# A nanobody against Marinicauda thioredoxin

Our target was thioredoxin from Marinicauda.

Target sequence: MQLSLRRAFAVMALWLCASAASLAQSPQEPRLVAATFRSDWCGPCRVLEPRLDRISADYRDAPIEFVTFDFTLGRRLGVEDLAREEGLTRLLDEERGATGFLLLVDRETGDRLARITMHYSDADIRGAFEHALAVVERRESFGL

Starting nanobody, numbered sequentially along the chain: EVQLVESGGGLVQAGGSLRLSCVASGITISDADLAWYRQPPGNERDWVATIYEDYTRYADSVKGRFTVSRDNAKNTLYLQMNSLEPEDTATYYCWDFENLIWGQGTLVTVSS

The predicted pose of the binder on its target:
């Protein structure tokens, strides 16, 4: 399978680079993904996005990859390519172009650890991020 | 029905300790993803601590002073609070991430 071969080669390359030189190590992709689904015409996005911006600033050094799927007409052409690059094509397909939320996703298992909407307060968003970090960190410790 | 009931709050002097309890019914606490939140008087609710299996995370303001734990036999989540400061004054709430339910809260007041 093409994706399996690509990931196998990437894993092998990272392993070999760490073994051979350490000077050429590539940054590892964070296991936890925060994927925002938005458009310019999304009413809930107007409420949620300022809160997300505030909270995400506190997590800039955390092992979280932030991804934005922008379905605004004229920008949506790159959404499928971005999902492919990030290994999130299944996630994108399952959401069917819905907008107005952020998904916290375990990239390795595909599990959705939270669906953050405009009904989340700042504390609710922070708690969701902290829970998702605990889940992913626990799984990494046990090779899950 | 899932229910969470907090208790153990009260008045304590700065530097003191309290242990809060969150008794669960309708779920098994050993399998639950749980958190403590708090709401200071006149302020918004804020996250305090989370437990997932044997992993815990804490807000920076409480690290080293607060410890979350479970007693599976009593189906209870605990928050041990040591070295309490006046800034810890708040109503403390238990939260279940799976069932999306809050407890009713327990008030902690820390006097100078």
């Amino acid at each position: 399978m093409q994706l399996s071969l690509r990931r196998a080669f990437a894993v092998m390359a990272l392993w070999l680079c760490a073994s051979a030189a350490s000077l050429a190590q590539s940054p590892q992709e964070p296991r936890l993904v925060a994927a925002t689904f938005r458009s310019d015409w999304c009413g809930p996005c107007r409420v949620l996005e300022p809160r997300l911006d505030r909270i995400s600033a506190d997590y800039r050094d955390a092992p979280i990859e932030f991804v934005t799927f922008d379905f605004t007409l004229g920008r949506r052409l790159g959404v499928e390519d971005l999902a492919r690059e990030e290994g999130l094509t299944r996630l994108l397909d399952e959401e069917r172009g819905a907008t107005g939320f952020l998904l916290l996703v375990d990239r390795e298992t595909g599990d959705r650890l939270a669906r953050i909407t405009m009904h989340y307060s700042d504390a609710d968003i922070r708690g969701a991020f902290e829970h998702a970090l605990a889940v992913v960190e626990r799984r990494e410790s046990f090779g899950l | 029905e899932v229910q969470l009931v907090e208790s153990g709050g009260g008045l304590v002097q700065a530097g003191g300790s309290l242990r809060l309890s969150c008794v669960a019914s309708g779920i098994t606490i050993s399998d639950a993803d749980l958190a403590w939140y708090r709401q200071p008087p006149g302020n918004e609710r804020d996250w305090v601590a989370t437990i997932y299996e044997d992993y815990t995370r804490y807000a920076d303001s409480v690290k080293g002073r607060f410890t979350v734990s479970r007693d599976n036999a009593k189906n209870t989540l605990y928050l041990q609070m040591n070295s309490l400061e006046p800034e810890d004054t708040a109503t403390y709430y238990c939260w279940d991430f799976e069932n999306l339910i809050w407890g009713q809260g327990t008030l902690v007041t820390v006097s100078s």

Every structure here was computed, so take each effect on binding as a prediction rather than a measurement.

## CDR2 and CDR3 against the target helix

We began with A32S/Y52V/F97Y, and this variant showed better predicted binding. In the binder's CDR3, Tyr97 kept the packing that phenylalanine had against target His131, and traded packing on Gly127 for a hydrogen bond to its backbone. In CDR2, Val52 still lay against target Ala134 and Val135 but no longer reached Arg138. Ser32 in CDR1, like the alanine before it, made no steady contact.

Elsewhere, binder Thr50 lost its packing on His131, and binder Asp54 its packing and salt bridge with Arg138. The new hydrogen bond may have outweighed these losses, though no single replacement could take the credit. All three were carried forward.

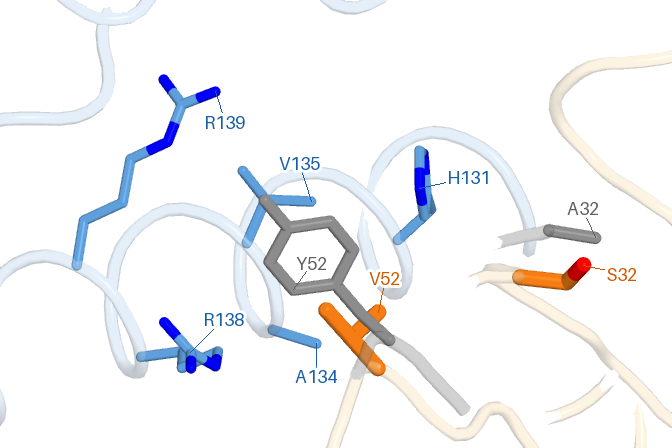
Y52V and A32S near target His131, Ala134, Val135 and Arg138, with old side chains gray, new ones orange and target residues blue. Only one of the repeated predictions is pictured each time, with dashes for its possible hydrogen bonds; a bond that most other predictions lack is treated as absent in the text.

Round two tried R57I, which seemed strongly unfavorable to predicted binding. Arg57 in the binder's CDR2 had formed salt bridges with target Glu130 and Glu137 while packing against Leu133 and Ala134. With isoleucine, the model found no reliable placement for the nanobody. Presumably those two acidic side chains needed a positive partner.

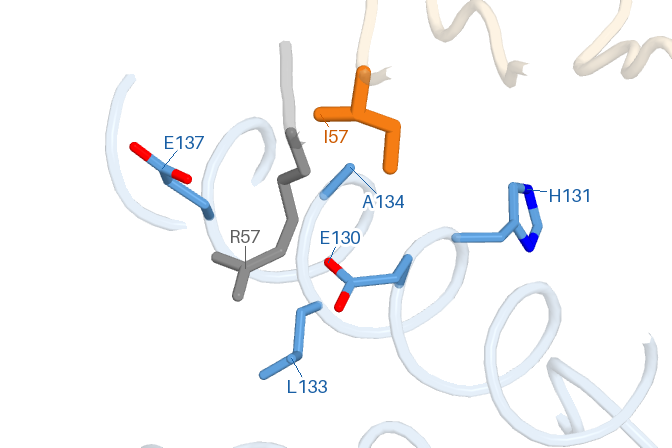
R57I beside target Glu130, Leu133, Ala134 and Glu137.

Following E53L/Y55W/Y97S, the binder was expected to hold the target far less tightly, and its position became uncertain. Binder Glu53 had paired with target Arg138, which leucine cannot do. Binder Tyr55 had packed on Glu137 and Arg138 and hydrogen-bonded to Ser141, and tryptophan was bulkier. Serine at 97 was probably too short to reach Gly127. Any of these could have contributed.

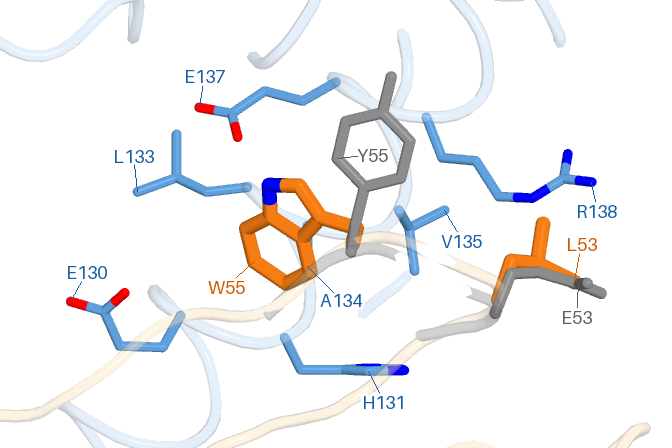
Y55W and E53L laid onto the earlier design's pose, near target Ala134, Glu137 and Arg138.

The D33V/Y55L variant probably bound much less strongly, by our predictions, and gave no dependable complex. Asp33 in the binder's CDR1 had packed against target His131 and hydrogen-bonded to it, while Tyr55 had bonded to Ser141. Neither new side chain can form a hydrogen bond, a plausible reason for the loss.

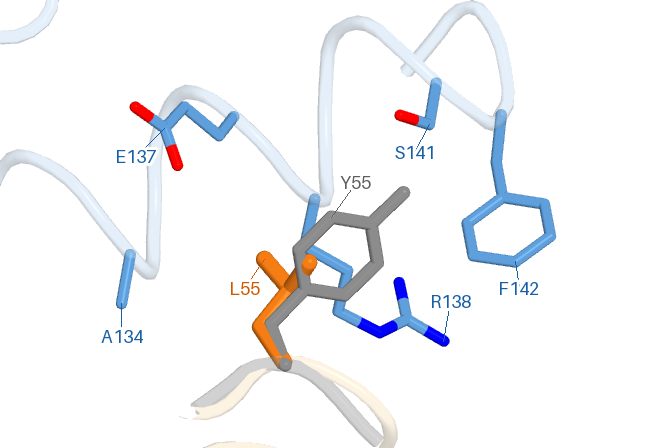
Y55L laid onto the earlier design's pose, near target Glu137, Arg138 and Ser141.

So here was the story with D54W/Y97Q: it was predicted to bind far worse, with no settled orientation on the target. Binder Asp54 had only grazed target Phe142, so its contacts explained little. Glutamine at 97 could still form hydrogen bonds, but lacked the ring that had rested on His131.

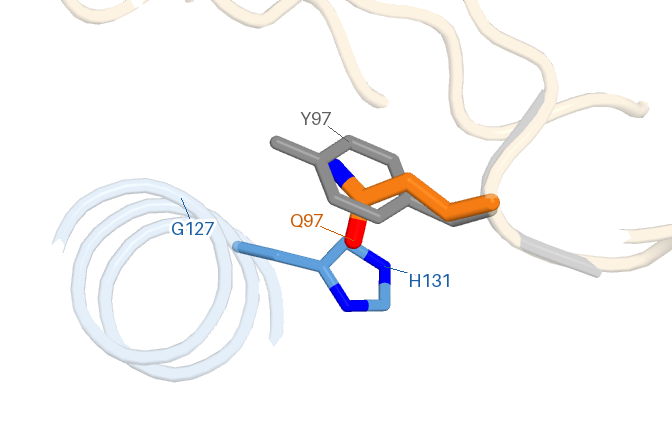
Y97Q laid onto the earlier design's pose, beside target Gly127 and His131.

In round six, the V52F variant showed much poorer predicted binding and could not be placed with confidence. Binder Val52 had made a compact nonpolar contact with target Ala134 and Val135. You might suspect crowding, but the starting design had accommodated a tyrosine here, so size alone did not explain the result.

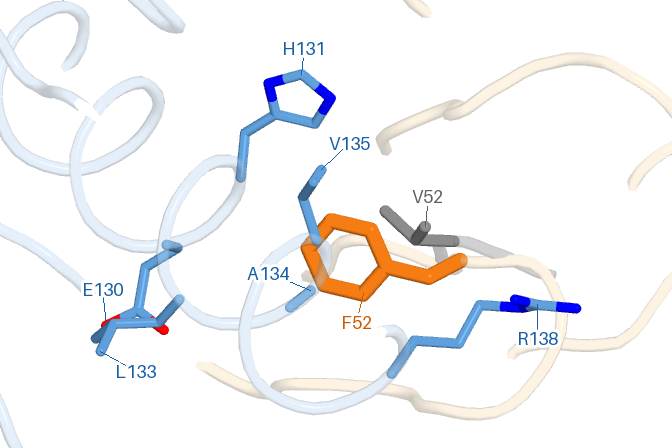
V52F laid onto the earlier design's pose, near target Ala134, Val135 and Arg138.

Next came Y55H, which appeared favorable to predicted binding. Like tyrosine, binder His55 packed against target Glu137 and Arg138. It gave up the hydrogen bond to Ser141, formed one to Glu137, and added packing on Ala134. A smaller polar ring apparently suited this spot beside an acidic residue. This became the best design so far.

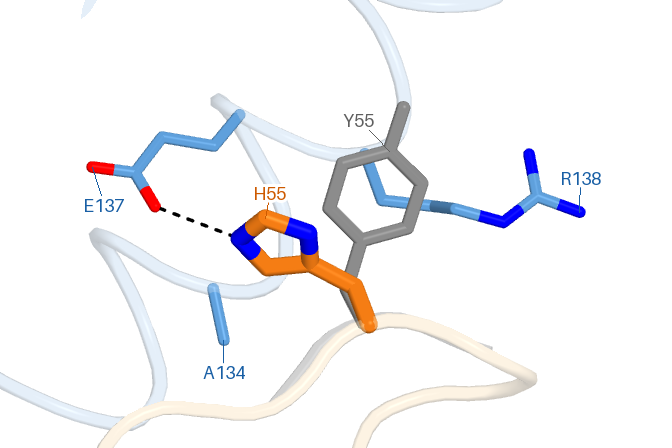
Y55H near target Ala134, Glu137 and Arg138, with the old binder laid onto the new pose.

## The margins of CDR1 and CDR3

Following S30G, the binder was expected to hold the target about as tightly as the best design so far. Neither serine nor glycine at this CDR1 position touched the target consistently, which fitted the lack of effect. Ser30 stayed.

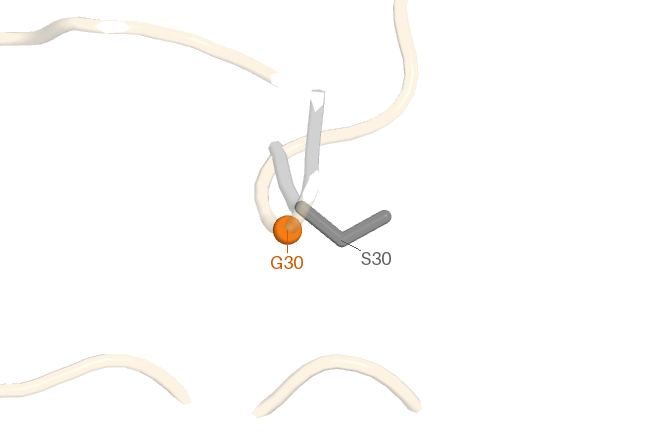
S30G, with no target residue close enough to be drawn.

Round nine's E98D/L100K variant probably bound more strongly, according to the model. Yet neither of these binder CDR3 positions made a steady target contact, before or after, so the contacts did not account for the gain. An effect on loop shape or overall charge was conceivable. Both replacements were carried forward.

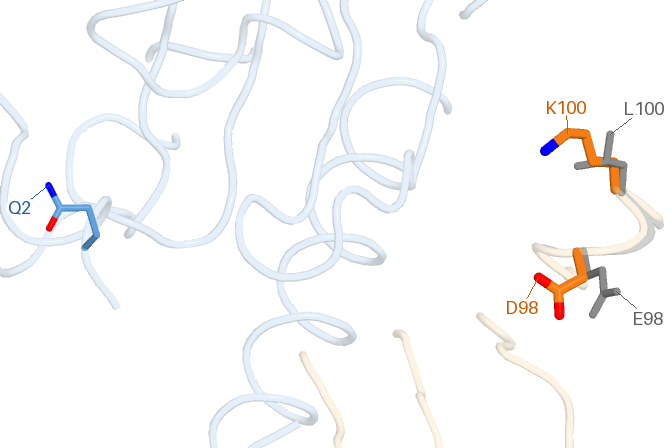
E98D and L100K, with target Gln2 drawn.

## The face around target His131 and Ala134

Here was how D33Q/V52A/D54T came out: it was predicted to bind far worse, with no trustworthy arrangement of the two proteins. Glutamine made binder position 33 longer and neutral, possibly disturbing its bond to target His131. Alanine at 52 offered less surface to Ala134 and Val135. Asp54 had merely brushed Arg138 and Phe142. We could not separate the three effects.

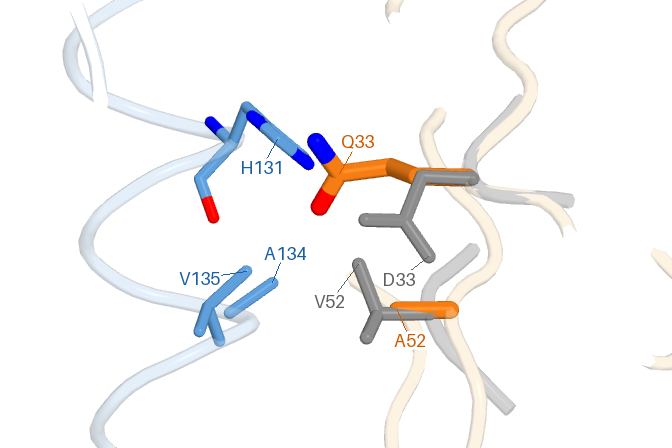
D33Q and V52A laid onto the earlier design's pose, near target His131, Ala134 and Val135.

The E53I/Y97P variant showed far poorer predicted binding, and its docking was unresolved. Isoleucine removed the charge behind binder Glu53's salt bridge with target Arg138. Proline removed the ring and hydroxyl with which Tyr97 had by now both packed on and bonded to Gly127, besides resting on His131. It may also have constrained CDR3.

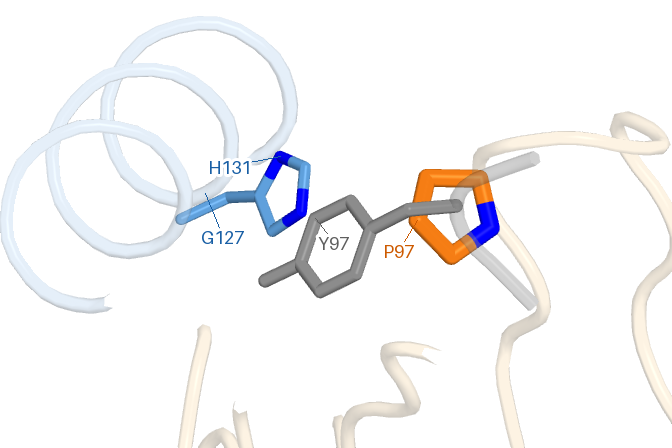
Y97P laid onto the earlier design's pose, beside target Gly127 and His131.

Round twelve placed R57W in the best design so far, where it seemed highly unfavorable to predicted binding. No convincing complex emerged. Tryptophan offered plenty of surface for target Leu133 and Ala134, but could not replace binder Arg57's salt bridges to Glu130 and Glu137. A branched side chain and an aromatic one had now each fared badly on their own, pointing to the charge as the likely requirement.

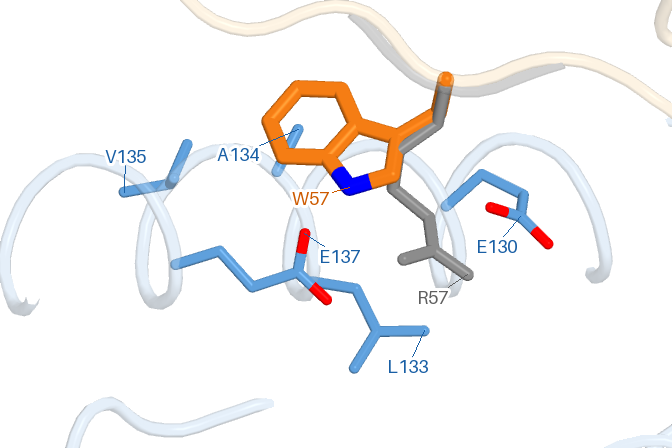
R57W laid onto the earlier design's pose, near target Glu130, Leu133, Ala134 and Glu137.

Following T50S/Y97F, the binder was expected to hold the target less tightly, although it kept a defined position. Thr50 in the binder's CDR2 had lightly touched target Glu130, His131 and Ala134, and serine grazed only Glu130. Phe97 still packed on Gly127 and His131 but lost the backbone hydrogen bond. That agreed with round one in suggesting a role for the hydroxyl, though neither round tested it alone.

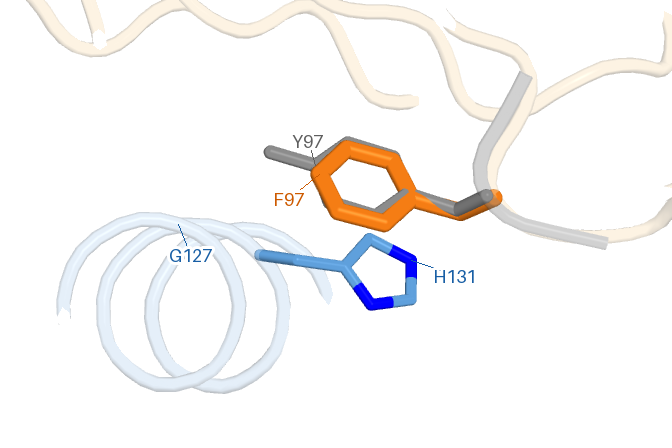
Y97F beside target Gly127 and His131.

The T50I/D54F variant probably bound much less strongly in the model, which could not settle on a binding mode. Both binder positions had made only glancing contacts, Thr50 around target His131 and Asp54 with Arg138 and Phe142. Larger nonpolar groups may have fitted poorly among these charged and polar neighbors, but the old contacts gave no clear explanation.

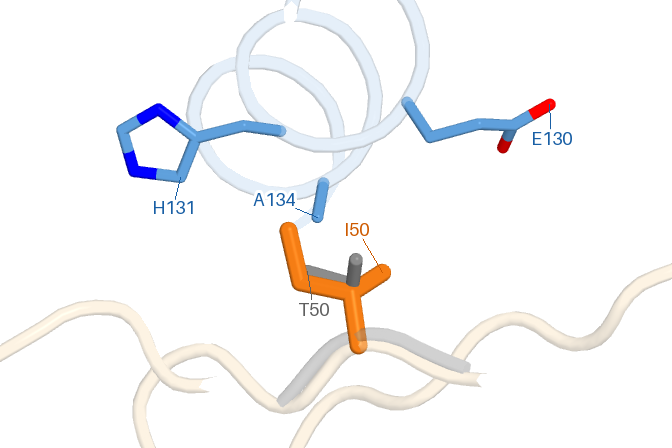
T50I laid onto the earlier design's pose, near target Glu130, His131 and Ala134.

And here was the picture for V52Y/Y97L/K100P: it was predicted to bind far worse, without a credible placement. Tyrosine returned to binder position 52, where valine had packed on target Ala134 and Val135. Leucine at 97 could not hydrogen-bond to Gly127. Lys100 had no steady contact, but proline might have reshaped its loop. Since the starting design had tolerated Tyr52, we could not simply blame that residue.

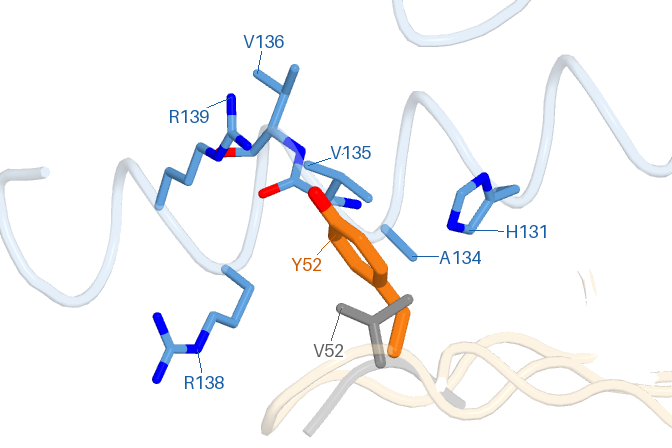
V52Y laid onto the earlier design's pose, near target Ala134, Val135 and Arg138.

## The interface as a whole

The best design overall came from round nine and carried A32S/Y52V/Y55H/F97Y/E98D/L100K. It was predicted to bind far better than the start, with a confidently modeled interface.

Final sequence: EVQLVESGGGLVQAGGSLRLSCVASGITISDSDLAWYRQPPGNERDWVATIVEDHTRYADSVKGRFTVSRDNAKNTLYLQMNSLEPEDTATYYCWDYDNKIWGQGTLVTVSS

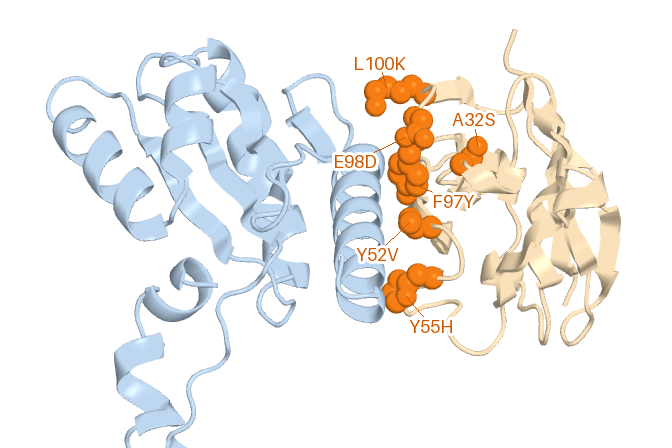
The whole final complex, with the target pale blue, the binder pale orange and side chains that differ from the start as orange spheres.

So what did this target want? The predictions favored a binder that matched the charges along its helical face and covered the small residues between them. The clearest evidence was for binder Arg57, bridging target Glu130 and Glu137, and for the small polar ring of His55, bonding to Glu137. At binder position 52, valine against Ala134 and Val135 was preferred to phenylalanine.

With less certainty, since these positions changed only in combination, the predictions favored an acidic Glu53 opposite target Arg138, Asp33 bonding to His131, and Tyr97 offering a ring to His131 and a hydroxyl to the Gly127 backbone. The binder's framework completed the interface, with Tyr37 on target Ala123 and Trp47 on Arg126, Gly127 and Glu130, though neither was varied. Asp98 and Lys100 were favored as a pair, for reasons the contacts left open.

Above all, the predictions argued against trading charged or hydrogen-bonding contacts for nonpolar bulk. They also urged caution with large side chains at binder positions 50 and 54, where a light touch did not necessarily mean room to grow.